# Fitting a minibinder to a GntR-type helix-turn-helix domain

How does a small helical protein grip a surface where greasy side chains lie among histidines and positive charges? It has to cover the nonpolar patches without stranding polar groups away from water or pressing like charges together. That is the problem posed by our target, an HTH GntR-type domain-containing protein from Arthrobacter.

Target sequence: MLIRLTPDNASPLHEQIAGAIRQGILEGSLVDGERLPAAKALGESLGVSLHTVLHAYQDLRGQGLIELRRGRGAVVTAPETASREHATRILDEAARQLAGLGLSTETTLALFRQRLDRGKAS

Starting binder, 73 residues: SRRRFELILDYFPSYYLLYKMADEEEEGEEEFEEAASEFEKEFAAEFKAAGGSDEEAEEFIAEMREYAREQLQ

Structure prediction before any mutation:
Amino acid sequence: MLIRLTPDNASPLHEQIAGAIRQGILEGSLVDGERLPAAKALGESLGVSLHTVLHAYQDLRGQGLIELRRGRGAVVTAPETASREHATRILDEAARQLAGLGLSTETTLALFRQRLDRGKAS
Amino acid sequence: SRRRFELILDYFPSYYLLYKMADEEEEGEEEFEEAASEFEKEFAAEFKAAGGSDEEAEEFIAEMREYAREQLQ
């Protein structure tokens, strides 16, 4: 697993680590059931503290993207590949159509969040 | 003091995760103790930089250790 960190980025290092792993899961380069490195080993490899890696892993766990499995440690939990690809196709088409309406990225994100939140409140 | 409170809220769940991962990965006791020591030193350094005392840091470390060990039994 290859993770690139940007020192002095506005984003904290734990967010960069979690973001890179999340991106790998969403793109399919990290698959359901794949083991993540032990947190100490990853921290040594990346030159960051153990706490920084654990913070990233805790964030991913809270988001449902990894879980602890007996005898395996931290394991990727991802939606079925077909479901991820289908969701991506839906989002690509929606983004294209909304851009065609002249909506800004910021407006589009705000509207989408609103729609998702209304679905949960229902 | 707010910074110290935030450190406690951040480090406590991460310390528990360290114990859980070591148990799930079936790591040896020596390997785990080495990782735990590094984690505790980082907490203590940040806690004291935020104005906490050495004694308070050691008390929180002892609490984290005890809680995590009880959860693994």
């Amino acid at each position: 697993m290859l993770i690139r960190l940007t020192p002095d980025n506005a984003s904290p290092l734990h967010e960069q680590i979690a973001g890179a792993i999340r991106q790998g899961i969403l793109e399919g380069s990290l698959v359901d059931g794949e083991r993540l490195p032990a947190a100490k080993a990853l921290g040594e490899s990346l030159g960051v503290s153990l706490h920084t890696v654990l913070h990233a892993y805790q964030d991913l766990r809270g988001q449902g993207l990894i879980e602890l499995r007996r005898g395996r440690g931290a394991v990727v939990t991802a939606p079925e590949t077909a479901s991820r690809e289908h969701a991506t196709r839906i989002l690509d088409e929606a983004a294209r159509q909304l851009a065609g309406l002249g909506l800004s990225t910021e407006t589009t994100l705000a509207l989408f969040r609103q729609r998702l939140d209304r679905g949960k409140a229902s | 003091s707010r910074r110290r409170f935030e450190l406690i809220l951040d480090y406590f769940p991460s310390y528990y995760l360290l114990y859980k991962m070591a148990d799930e990965e079936e790591e040896g006791e020596e390997e785990f103790e080495e990782a735990a020591s590094e984690f505790e030193k980082e907490f203590a350094a940040e806690f004291k930089a935020a104005g906490g005392s050495d004694e308070e840091a050691e008390e929180f470390i002892a609490e984290m250790r005890e809680y995590a060990r009880e959860q693994l039994q």

All structures and binding effects described here come from computation, and none has been measured. The starting binder has no reliably predicted position on the target. Every mutation is on the binder, and each trial is built on the best design so far and compared with it.

## Trial 1: L18R

With L18R, predicted affinity decreases relative to the starting design. The mutation replaces a hydrophobic side chain in binder helix 1 with a long, positive one. Neither version docks convincingly, so contacts cannot explain the decline. The starting design stays.

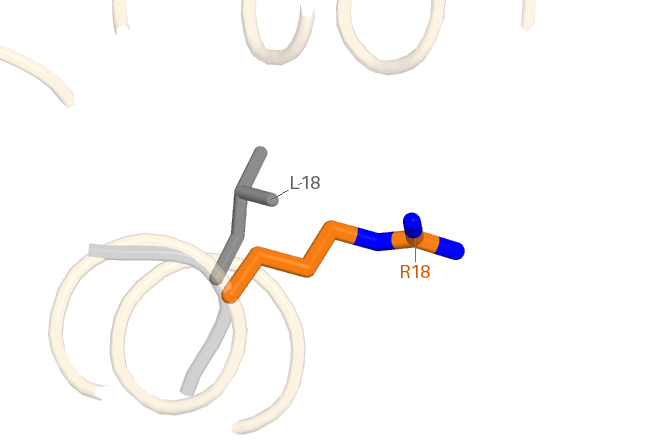
Close-up of L18R with the old binder laid onto the new pose, the old side chain gray and the new one orange; target residues, blue in these close-ups, are too distant to be drawn. Each close-up shows one of several predicted models, with close polar atoms joined by dashes; only those that persist from model to model count as bonds in the text.

## Trial 2: E27Q, F39V, E42K

Together, E27Q, F39V and E42K are predicted to make a poorer binder. They neutralize a loop charge, shrink an aromatic residue in helix 2 and reverse a charge further along that helix. The binding position remains uncertain, and we cannot tell which mutation matters. All are dropped.

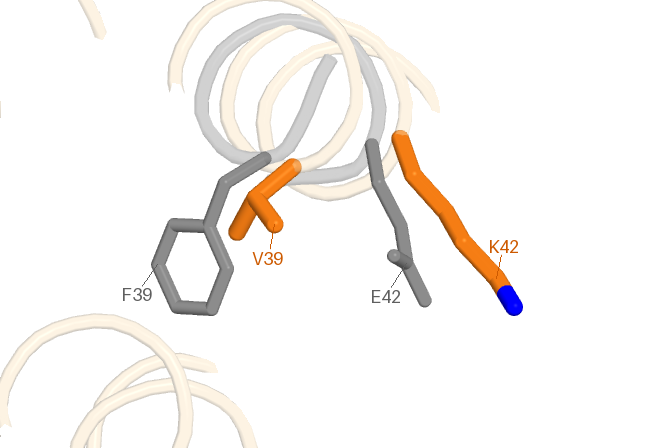
Close-up of F39V and E42K with the old binder laid onto the new pose and no target residue near enough to draw.

## Trial 3: L17V, F39Y

Under L17V and F39Y, the modelled interaction is disfavoured. Valine is shorter than leucine and less comfortable in a helix, while tyrosine adds a hydroxyl to the ring. With no trustworthy interface before or after, the cause is open, and we keep the starting design.

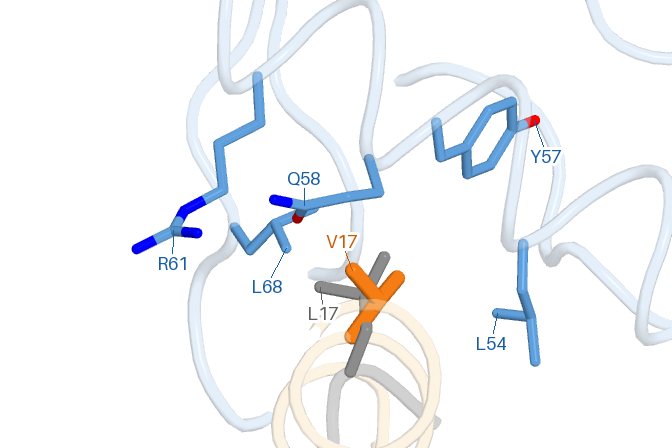
Close-up of L17V with target residues L54, Y57, Q58, R61 and L68.

## Trial 4: S14H, E24A, E26G

With S14H, E24A and E26G, predicted affinity rises sharply. A well-defined complex now appears. In binder helix 1, H14 hydrogen-bonds to target H51 and lies against target H51, L54, H55 and Q58. Histidine offers both a flat ring and polar nitrogens, a plausible match for this mixed surface.

Further along, binder A24 rests on target G73 and makes backbone-to-backbone hydrogen bonds with the target's G71–R72–G73 turn. A small side chain may permit that close approach. Binder G26, in the following loop, makes no lasting contact. The mutations share the credit, and all three carry forward into the new best design so far.

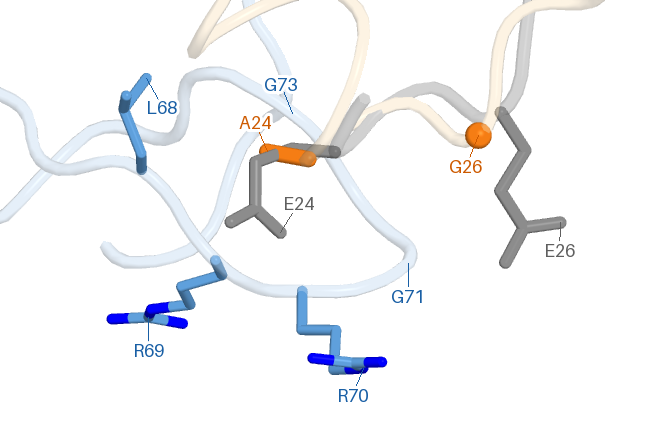
Close-up of E24A and E26G with target residues L68, R69, R70, G71 and G73.

## Trial 5: D10N

D10N is predicted to leave a much poorer binder. Binder D10, in helix 1, hydrogen-bonds to target H51, whereas asparagine only grazes it. The two side chains are nearly the same size, so the lost hydrogen bond is a likelier cause than bulk. D10 stays.

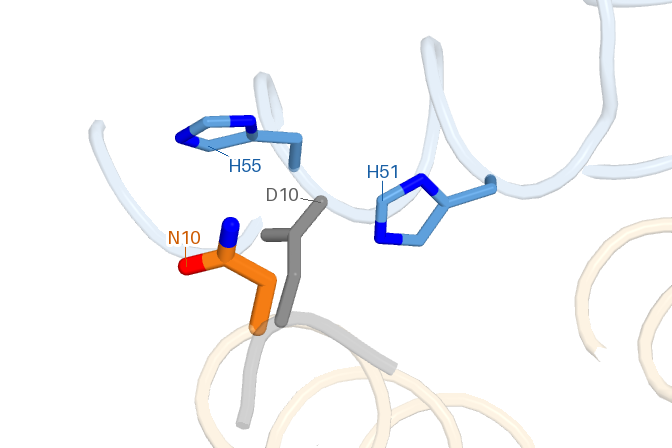
Close-up of D10N with target residues H51 and H55.

## Trial 6: E25K, A35L

Under E25K and A35L, the computed interaction is strongly disfavoured. Binder E25, at the end of helix 1, sits against target A38 and G73, and binder A35, in helix 2, brushes target K40 and L50. After mutation, the complex is no longer reliably placed. Lysine may be unwelcome near the target's arginines, or leucine may crowd the interface. Neither is kept.

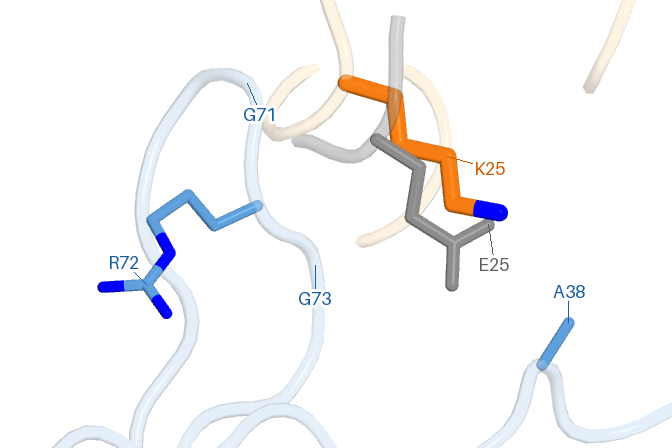
Close-up of E25K with target residues A38, G71, R72 and G73.

## Trial 7: L17D, F39L

With L17D and F39L, predicted affinity falls steeply. Binder L17 normally covers target L54, Y57 and Q58, while binder F39 covers target L50, H51 and L54. The variant loses that defined arrangement. Burying a charge and shrinking a ring could each damage this largely hydrophobic patch, and both mutations are discarded.

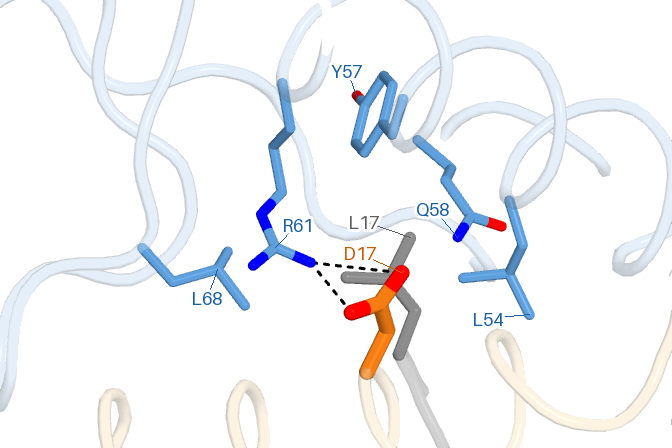
Close-up of L17D with target residues L54, Y57, Q58, R61 and L68.

## Trial 8: D10S, H14G

D10S with H14G is predicted to give a far weaker binder. Serine preserves the hydrogen bond to target H51, but glycine gives up the histidine's hydrogen bond and broad packing, leaving a faint touch on target L54. Elsewhere, binder M21 gains contact with target A39, and binder E42 loses its hydrogen bond to target S49. The missing ring is the likelier culprit, especially as glycine also tends to loosen helices, but it is not tested alone. The pair is rejected.

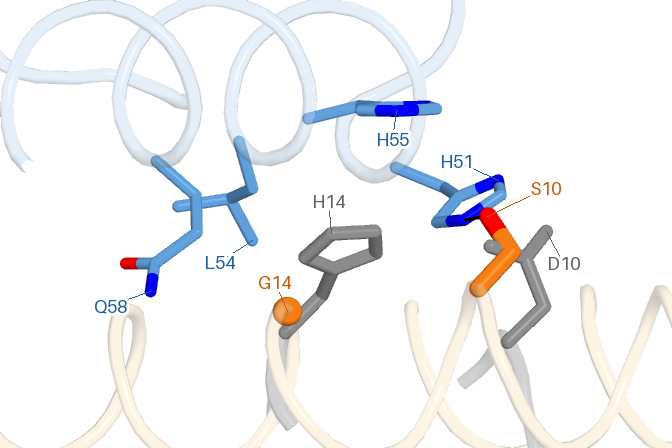
Close-up of H14G and D10S with target residues H51, L54, H55 and Q58.

## Trial 9: E25I

Under E25I, the modelled interaction is heavily disfavoured. The glutamate's contacts with target A38 and G73 give way to an uncertain binding position. A branched, hydrophobic side chain may fit badly here, or the negative charge may matter near target R35 and R72. E25 is retained.

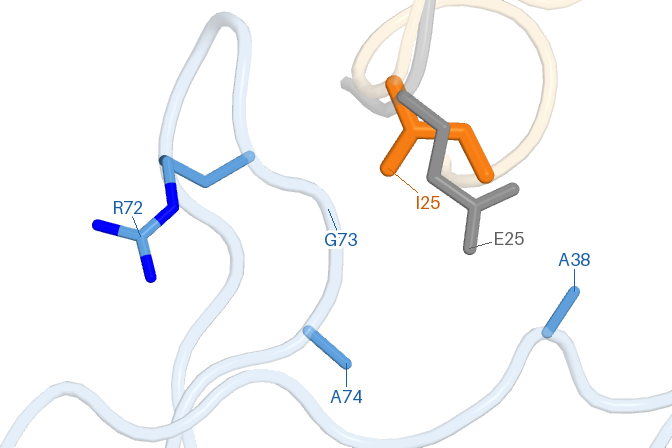
Close-up of E25I, the variant laid onto the earlier design's pose, with target residues A38, R72, G73 and A74.

## Trial 10: K20I

With K20I, predicted affinity drops greatly. Binder K20, in helix 1, lies against target L68 but brings its positive charge close to target R61. Isoleucine removes that repulsion, yet the complex loses its definition. The position may need a flexible chain with a polar tip, though the contacts do not settle this. K20 stays.

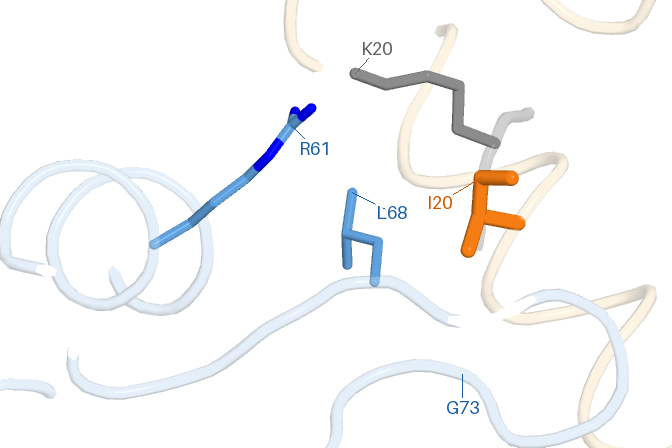
Close-up of K20I with target residues R61, L68 and G73.

## Trial 11: E42D

E42D is predicted to leave binding about the same. Binder E42, in helix 2, hydrogen-bonds to target S49, while the shorter aspartate only skims target S49 and L50. That particular bond therefore seems dispensable when the charge is preserved. With no clear gain, we keep E42.

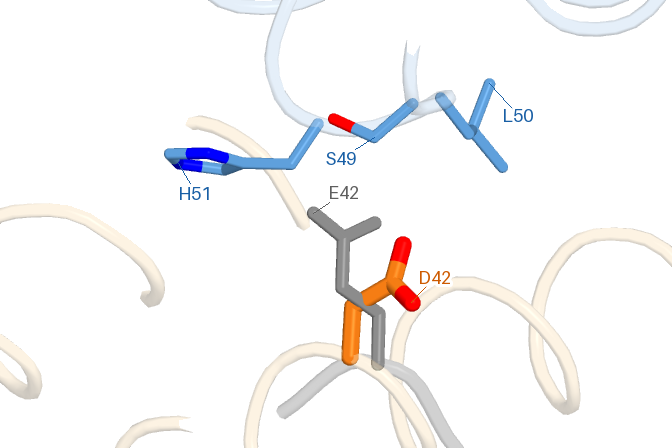
Close-up of E42D with target residues S49, L50 and H51.

## Trial 12: L18M, E34Q, E42F

Under L18M, E34Q and E42F, the computed interaction is strongly disfavoured. Beforehand, binder L18 contacts target L54, binder E34 lies against target K40, and binder E42 bonds to target S49. Afterwards, no placement is dependable. The variant reshapes a hydrophobic contact and removes acidic groups from helix 2, and these effects cannot be separated. None carries forward.

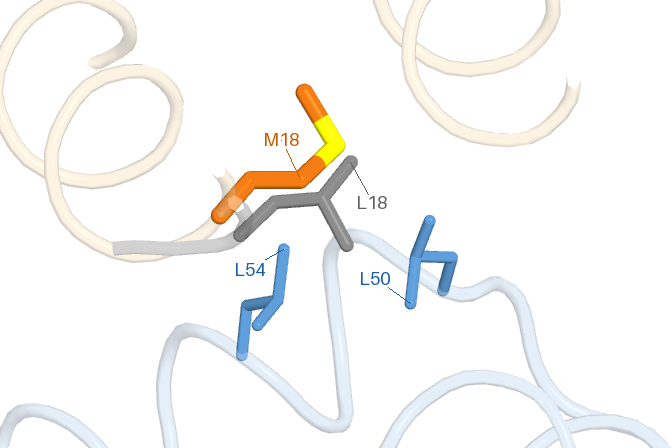
Close-up of L18M with target residues L50 and L54.

## Trial 13: E27D, E38Y, E42D

With E27D, E38Y and E42D, predicted affinity decreases sharply. Binder E38 forms a salt bridge with target K40, despite sitting near the like-charged target E44; tyrosine merely leans on K40. Binder D27 loses the loop's light touch on target A38, and binder D42 only grazes target S49, L50 and H51.

New contacts do not make up the difference: binder E34 forms its own salt bridge with target K40, and binder M21 reaches target A39. Since E42D alone is roughly neutral, suspicion falls on the others, particularly E38Y. The set is dropped.

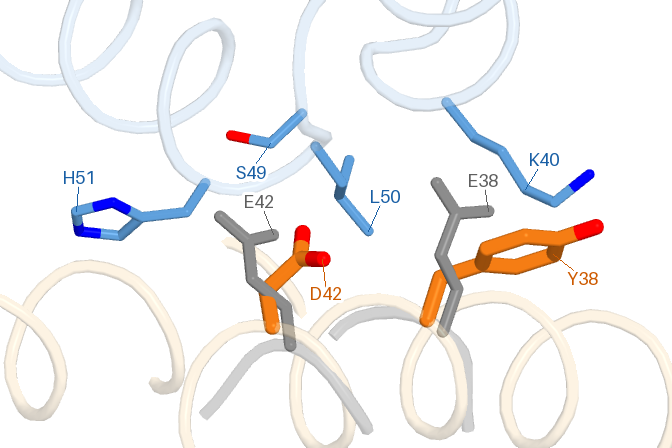
Close-up of E42D and E38Y with target residues K40, S49, L50 and H51.

## Trial 14: K20R, E25D, E27Q

K20R, E25D and E27Q are predicted to leave the binder essentially as good as before. Binder R20 keeps both the contact with target L68 and the repulsion from target R61. Binder D25 trades packing for a salt bridge with target R35, and Q27 still just brushes target A38.

Elsewhere, binder E38 gains contact with target L50, binder E42 shifts its hydrogen bond from target S49 to the backbone of L50, and binder M21 leaves target L68. Gains and losses may cancel. The best design so far is unchanged.

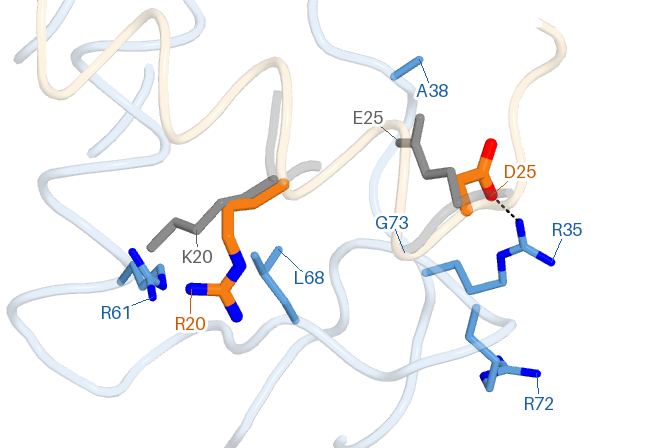
Close-up of E25D and K20R with target residues R35, A38, R61, L68, R72 and G73.

## Trial 15: K20E

Under K20E, the modelled interaction is favoured. Glutamate keeps the contact with target L68 and turns the repulsion from target R61 into a salt bridge. Lysine, arginine and glutamate all have flexible stems and charged tips, which may be why they are accommodated where isoleucine is not. Of these, only glutamate complements the target's charge. K20E joins the best design so far.

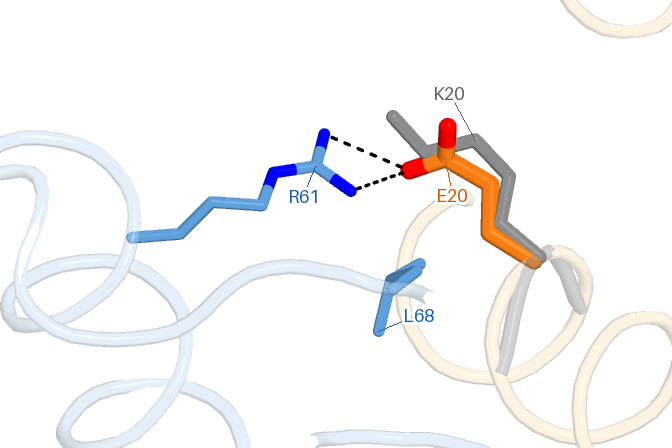
Close-up of K20E with target residues R61 and L68.

## Trial 16: E25L, F39E

With E25L and F39E, predicted affinity falls far below that of the best design so far. Binder E25 had rested on target A38, and binder F39 on target L50, H51 and L54; now the docking is uncertain. Leucine echoes the hydrophobic substitution of trial 9, and glutamate puts a charge where a ring covered leucines. Either could be responsible, and neither is kept.

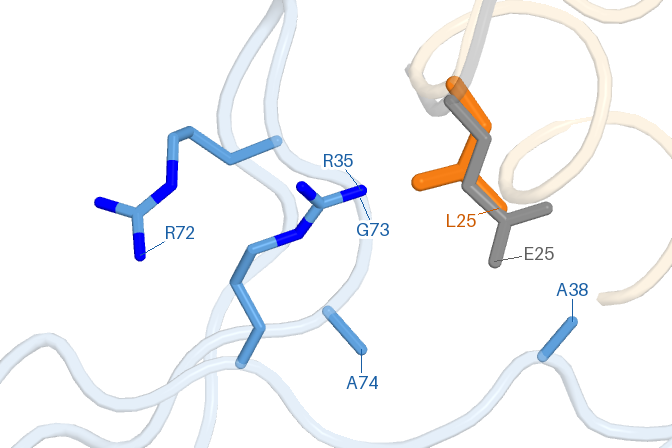
Close-up of E25L, the variant laid onto the earlier design's pose, with target residues R35, A38, R72, G73 and A74.

## Trial 17: D10E, Y11L, F39M

D10E, Y11L and F39M are predicted to make a much poorer binder. In the best design so far, binder D10 only skims target H51 and H55, and glutamate restores a hydrogen bond to H51. However, binder L11 loses the tyrosine's packing against target H51, and binder M39 retains only target L54 from the phenylalanine's contacts.

Binder H14 also loses its bond to target H51 and its packing against H55 and Q58, while binder P13 meets target Q58 and binder Y16 meets target R61 and L68. This suggests that helix 1 shifts, perhaps for lack of the aromatic rings. All three mutations are rejected.

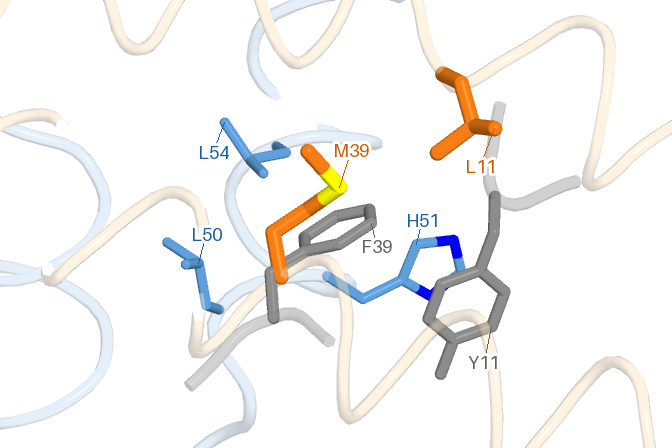
Close-up of F39M and Y11L with target residues L50, H51 and L54.

## Trial 18: D10S, L72A

Under D10S and L72A, the computed interaction is favoured. Serine turns the aspartate's glancing contact into a hydrogen bond with target H51, so this bond evidently needs no negative charge. Binder E38 and E42 also gain packing against target L50. Binder position 72, in helix 3, has no steady target contact before or after, but an indirect effect remains possible, so serine cannot take sole credit. Both mutations are kept.

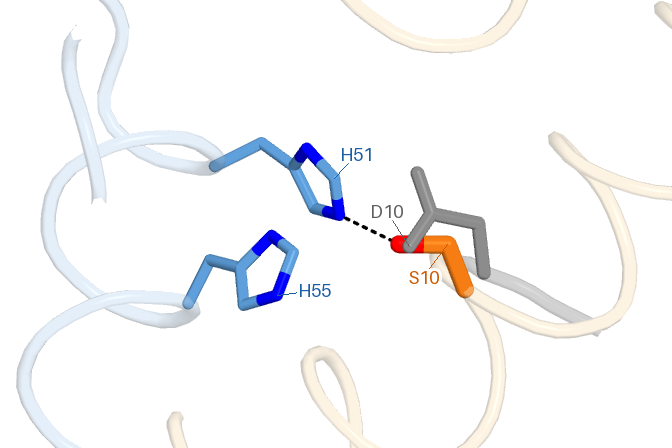
Close-up of D10S with target residues H51 and H55.

## What this target wants from a binder

The design from trial 18 is the best overall. It carries D10S, S14H, K20E, E24A, E26G and L72A, has a confidently modelled interface, and is predicted to bind far better than the start.

Final sequence: SRRRFELILSYFPHYYLLYEMADAEGEGEEEFEEAASEFEKEFAAEFKAAGGSDEEAEEFIAEMREYAREQAQ

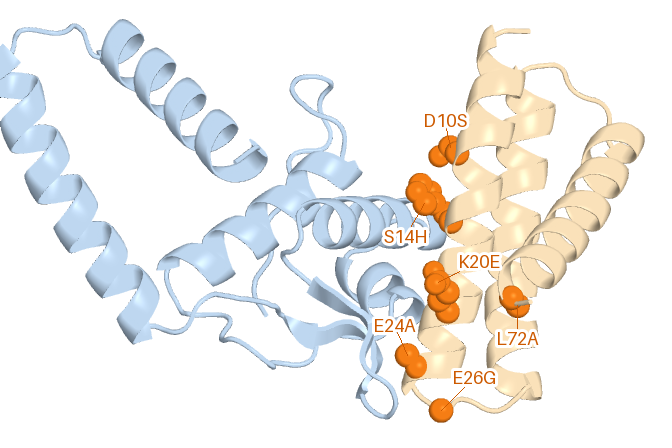
The whole final complex, with the target pale blue, the binder pale orange and side chains that differ from the start as orange spheres.

The predictions favor a hydrophobic center, with binder L17, L18, M21 and F39 together covering target L50, L54, Y57 and L68. Beside it, target H51 is met by the rings of binder Y11, H14 and F39 and by hydrogen bonds from binder S10 and H14. At the end of helix 1, small binder A24 lies backbone to backbone with the target's G71–G73 turn.

Around the edges, the predictions favor acidic side chains. Binder E20 pairs with target R61, binder E38 pairs with target K40 while E34 lies alongside, and binder E42 bonds to the backbone of target L50 and H51. Aspartate appears tolerated at binder positions 25 and 42. The clearest single-mutation lesson is the benefit of a negative charge opposite target R61.

They argue against isoleucine at binder positions 20 and 25 and asparagine at 10. Less firmly, because these changes came in combinations, they also discourage putting charge into the hydrophobic center, removing the rings at binder positions 11, 14 and 39, or giving up the acid at 38.